Minibinder replacements against a putative phage metallopeptidase domain-containing protein

Target, a putative phage metallopeptidase domain-containing protein from the Terrabacteria group: MRWELCRKTHTRLQRIARALGFTHVDPSRIFCVRGYGSTSEAWARIWGLPTLWQQVLETRPAYVVEIIEPEFSRLPKDEQDRVLIHELLHIPRTFSGAIRPHRTPSFRITRRTVERLYRRLLATRHGAGHPPAAGRRARVVAGNGAPTLLPPRPSAAARTAPRRRRTRGRR

Starting minibinder: SVIERLEDLSSSFRDFKKDVKDGKIDEEEAMEQLIIFLIIFGQLFEQAPSDPDVDPDEYKEYLAIFADMLHLYIRLKKKRR

All structures and binding outcomes here were computed from modeled complexes, not measured.

1. I36M/I39S changed the binder's second helix, where Ile36 touched the target's Trp3, Phe31, Val33 and Val64, and Ile39 touched its Trp47, Gly48, Leu49, Ala62 and Val64. The mutant was predicted to bind far more weakly, and the start remained the working design. No reliable binding mode emerged. Hydrophobic packing probably suffered, though either replacement could have been responsible.

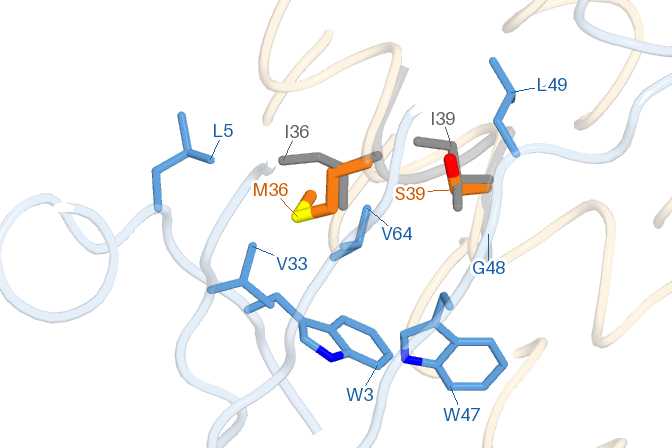
I36M/I39S near target Trp3, Val33, Trp47 and Val64, with old side chains gray, new ones orange and target residues blue. Each close-up shows one of several predicted models, with close polar atoms joined by dashes; a bond that most other predictions lack is treated as absent in the text.

2. E32R/I36E/F37A replaced Glu32, which lay against target Leu5 and Phe31, along with Ile36 in its hydrophobic patch and Phe37 on target Trp3. The combination was predicted to be severely damaging and was dropped. Its placement was uncertain, but burying a carboxylate at 36 and removing an aromatic ring at 37 were plausible costs.

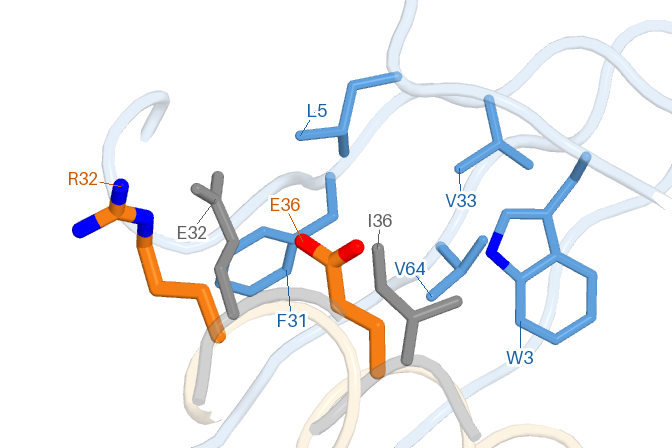
I36E and E32R laid onto the earlier design's pose, near target Trp3, Leu5 and Phe31.

3. S12M, in the first helix, replaced a serine hydrogen-bonded to the backbone of target Met1. It was predicted to bind more tightly and became the working design. Met12 reached across target Met1, Arg2 and Trp3, suggesting that nonpolar coverage was worth more than the hydrogen bond. Elsewhere, binder Glu46 gained a hydrogen bond to target Trp53.

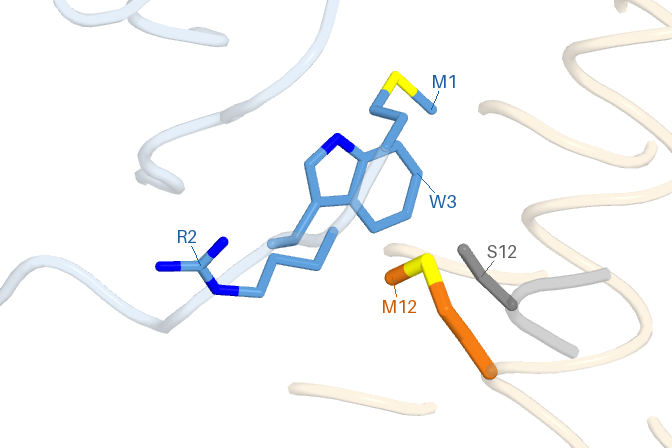
S12M beside target Met1, Arg2 and Trp3.

4. E32Y/L44Y put tyrosines in place of Glu32, then touching target Phe31, and Leu44, touching target Trp47. The pair was predicted to be tolerated, without benefit, and was not kept. Tyr32 added target Leu5 and a hydrogen bond to the Cys32 backbone, while Tyr44 stayed on Trp47. Both sites apparently had room for a ring.

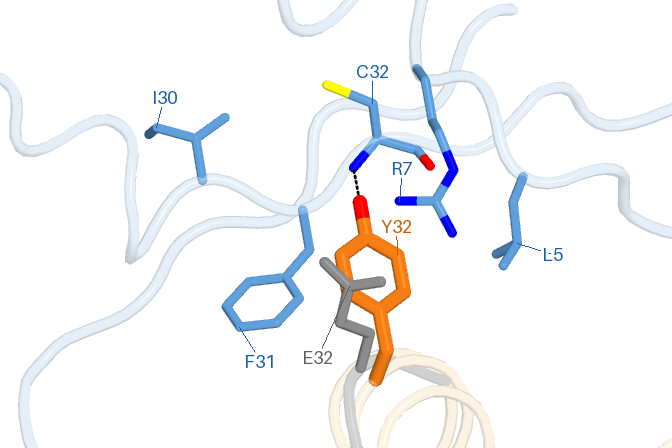
E32Y near target Leu5, Phe31 and Cys32.

5. D8Y/I39S/L44V altered Asp8 on target Met1, Ile39 on target Trp47, Leu49, Ala62 and Val64, and Leu44 on Trp47. This mutant underperformed badly in silico and was discarded. It could not be placed with confidence. Sharing I39S with mutant 1 cast suspicion on serine, perhaps too small for the site, but that replacement was never isolated.

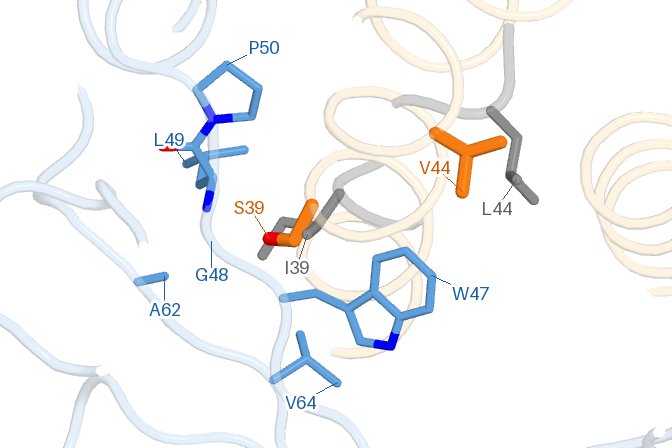
I39S and L44V near target Trp47, Leu49 and Val64.

6. I39T alone changed the same isoleucine, lying against target Trp47, Leu49, Ala62 and Val64. It was predicted to stabilize the complex and was carried forward. Thr39 gave up Ala62, picked up Gly48 and kept the rest. Threonine is branched like isoleucine but shorter, so it may have fitted closer to the target strand while retaining a methyl group that serine lacks.

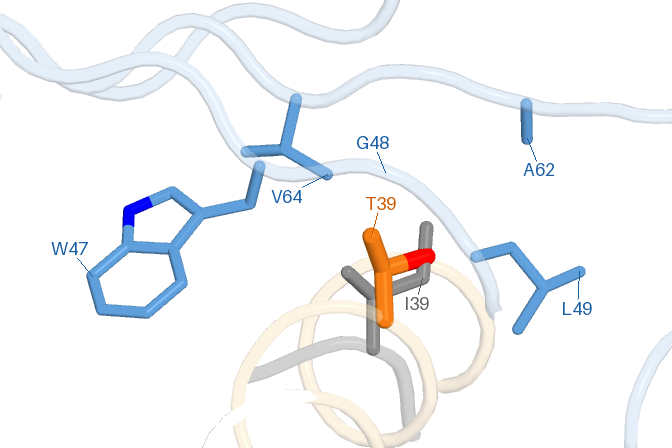
I39T among target Trp47, Gly48, Leu49 and Val64.

7. I35V/T39I/Q43I changed Ile35 on target Phe31, Thr39 on target Trp47, Gly48, Leu49 and Val64, and Gln43, which touched Trp47 and hydrogen-bonded to the Gly48 backbone. Predicted binding was much worse, so the working design stood. Val35 still met Phe31, but positions 39 and 43 both lost Gly48. Undoing I39T likely contributed, and a rigid, branched isoleucine may have fitted poorly at 43.

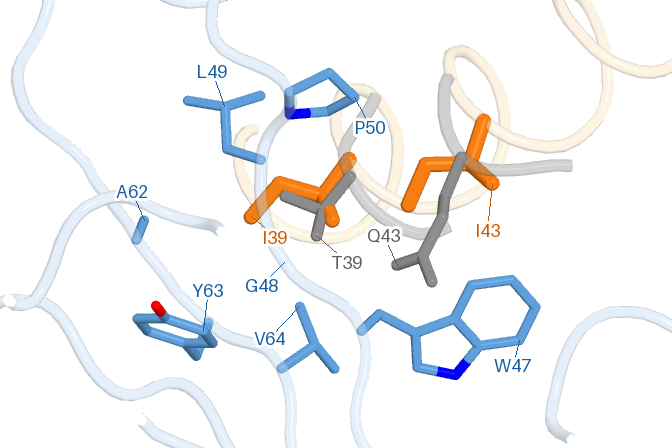
T39I and Q43I near target Trp47, Gly48 and Leu49.

8. F37H/I40M replaced Phe37, on target Trp3, and Ile40, on target Trp3, Trp47 and Val64. The mutant outperformed the working design in silico and took its place. His37 kept Trp3, and Met40 touched both tryptophans but not Val64. Binder Asp8 also gained a hydrogen bond to the target's Met1 backbone. A smaller ring and a flexible chain may have settled better around Trp3, though their contributions could not be separated.

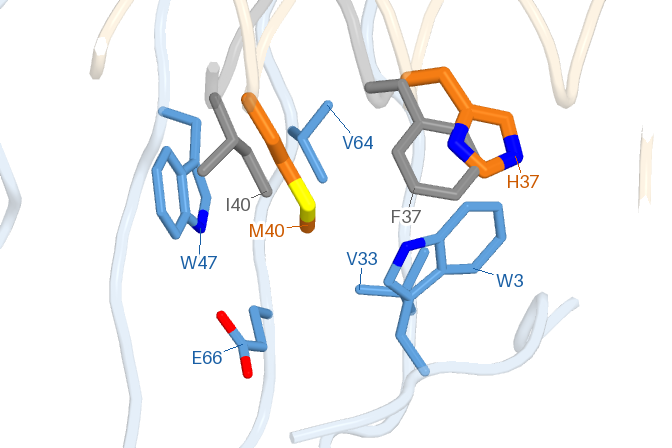
F37H/I40M near target Trp3, Trp47 and Val64.

9. Q33R replaced a glutamine resting against target Trp3 and Leu5. It was predicted to be neutral and was not adopted. Arg33 touched the same residues, probably because either side chain could offer its methylene groups to this surface.

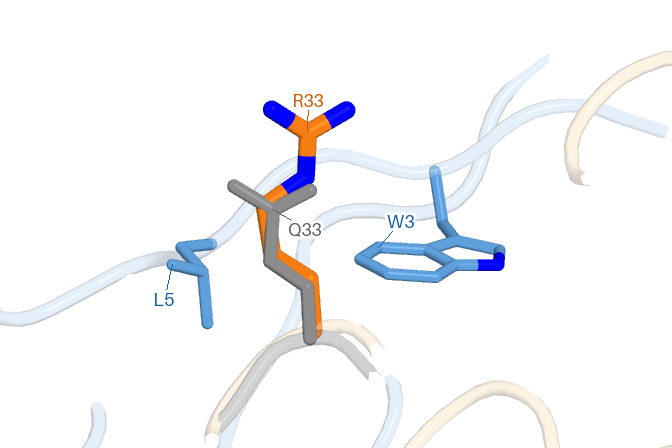
Q33R beside target Trp3 and Leu5.

10. Q43M replaced the glutamine that touched target Trp47 and hydrogen-bonded to the Gly48 backbone. Predicted binding was essentially unchanged, and Gln43 stayed. Met43 lay against target Trp47, Gly48, Pro50, Ile99 and Leu149. Broader packing seemingly made up for the missing hydrogen bond, so losing that bond need not explain mutant 7.

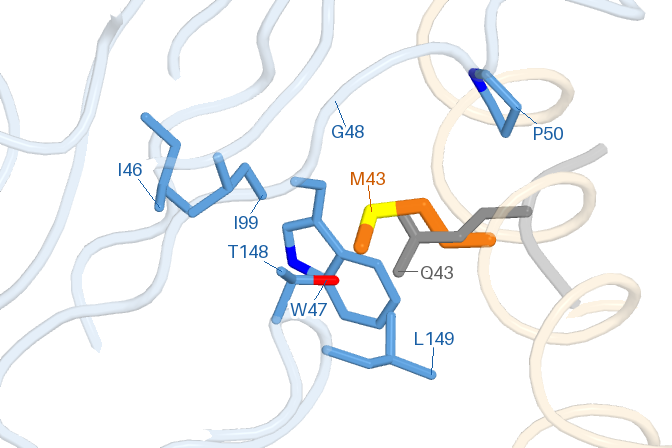
Q43M near target Trp47, Gly48, Pro50, Ile99 and Leu149.

11. M12E put a carboxylate where methionine touched target Arg2 and Trp3. It was predicted to destabilize the complex and was rejected. Glu12 retained both neighbors but formed no salt bridge with Arg2, and binder Arg5 lost target Met1. Together with S12M, this suggested that position 12 preferred a long nonpolar side chain.

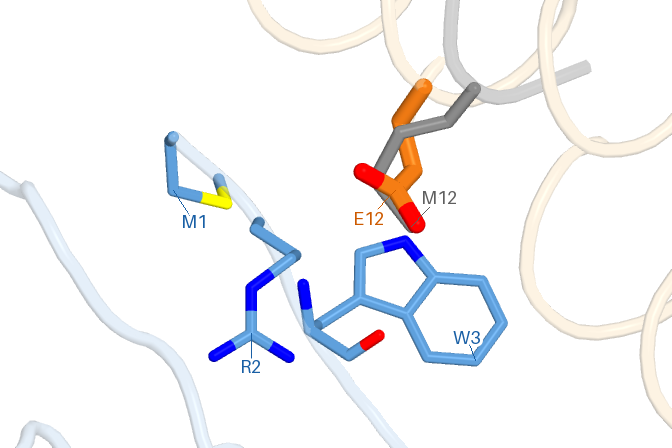
M12E beside target Met1, Arg2 and Trp3.

12. E32Y/E46K changed Glu32, which by then touched target Leu5 and Phe31 and formed a salt bridge with Arg7, and Glu46, on target Pro50. The mutant performed about equally in silico and was set aside. Tyr32 lost the salt bridge but kept the packing, and Lys46 stayed on Pro50. Neither negative charge appeared essential.

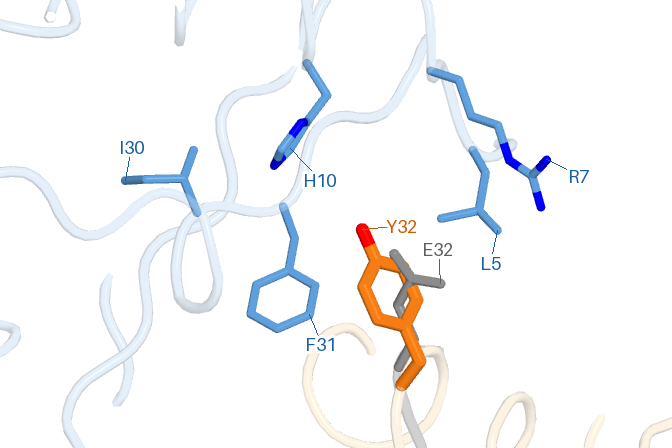
E32Y near target Leu5, Arg7 and Phe31.

13. R5E/Q33R/S50K changed Arg5, which touched target Met1 and sat near the like-charged Arg45, Gln33 on target Trp3 and Leu5, and Ser50, which had no lasting target contact. The combination was predicted to be advantageous and became the working design. Glu5 formed a salt bridge with Arg45, Arg33 kept the same neighbors, and Lys50 stayed off the interface. Since Q33R alone had been neutral, turning repulsion into attraction was the likeliest explanation, although R5E was not tested separately.

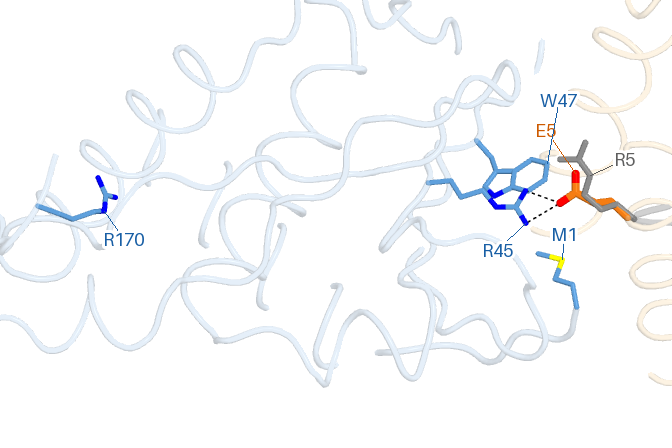
R5E near target Met1, Arg45 and Trp47.

14. I3L replaced a first-helix residue with no persistent target contact. It was predicted to bind about as well and was not retained. Leu3 also stayed clear of the target, as might be expected of a conservative swap away from the interface.

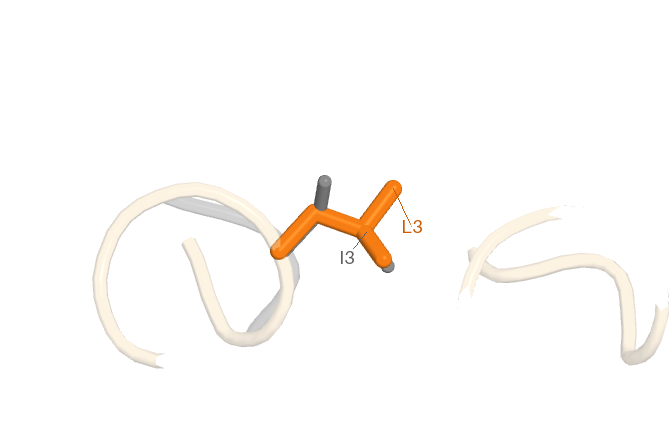
I3L, with no target residue close enough to draw.

15. D26T changed a binder loop residue that did not consistently reach the target. It was predicted to make no real difference, and the working design stood. Thr26 made no lasting contact either, which probably explained the result. Binder Glu46 lost target Pro50 without apparent cost.

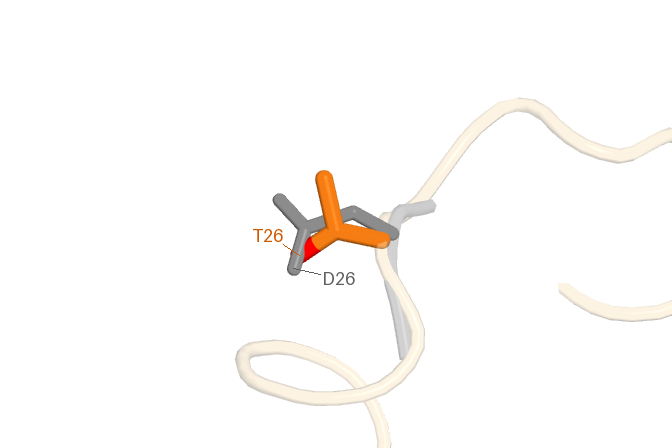
D26T, with no target residue near enough to be shown.

The best design overall was mutant 13, carrying R5E/S12M/Q33R/F37H/I39T/I40M/S50K. It had a confidently modeled interface and was predicted to bind far better than the start.

Final sequence: SVIEELEDLSSMFRDFKKDVKDGKIDEEEAMERLIIHLTMFGQLFEQAPKDPDVDPDEYKEYLAIFADMLHLYIRLKKKRR

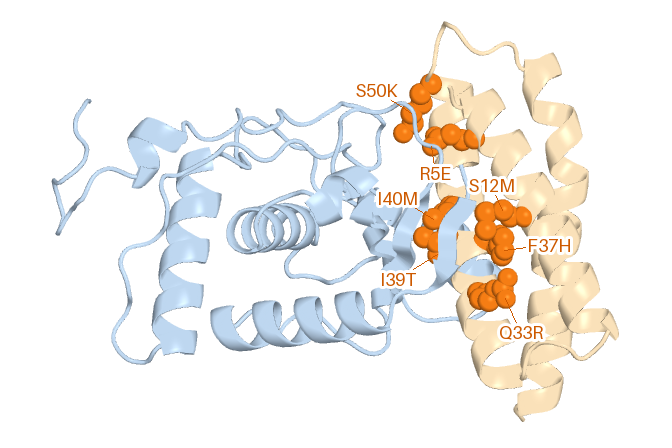
The final complex, with the target pale blue, the binder pale orange and side chains that differ from the start as orange spheres.

The predictions favor a binder whose second helix covers the target's hydrophobic strands: Ile36 against Trp3, Phe31, Val33 and Val64, a small branched threonine at 39 against Trp47, Gly48 and Leu49, and Met40 between Trp3 and Trp47, introduced together with His37 on Trp3. At 43, a long unbranched glutamine or methionine suits the surface around Trp47 and Gly48. On the first helix, they favor methionine at 12 against Trp3 and, less certainly, an acid at 5 facing Arg45. Binder Phe66, Leu70, Tyr73 and Lys77 meet the target's Trp53 and Leu57 region but were never varied, while positions 32, 33 and 46 appear permissive.

The predictions argue against glutamate or serine at 12 and isoleucine at 39. Serine at 39, methionine or glutamate at 36 and isoleucine at 43 also look risky, though each appeared only alongside other replacements.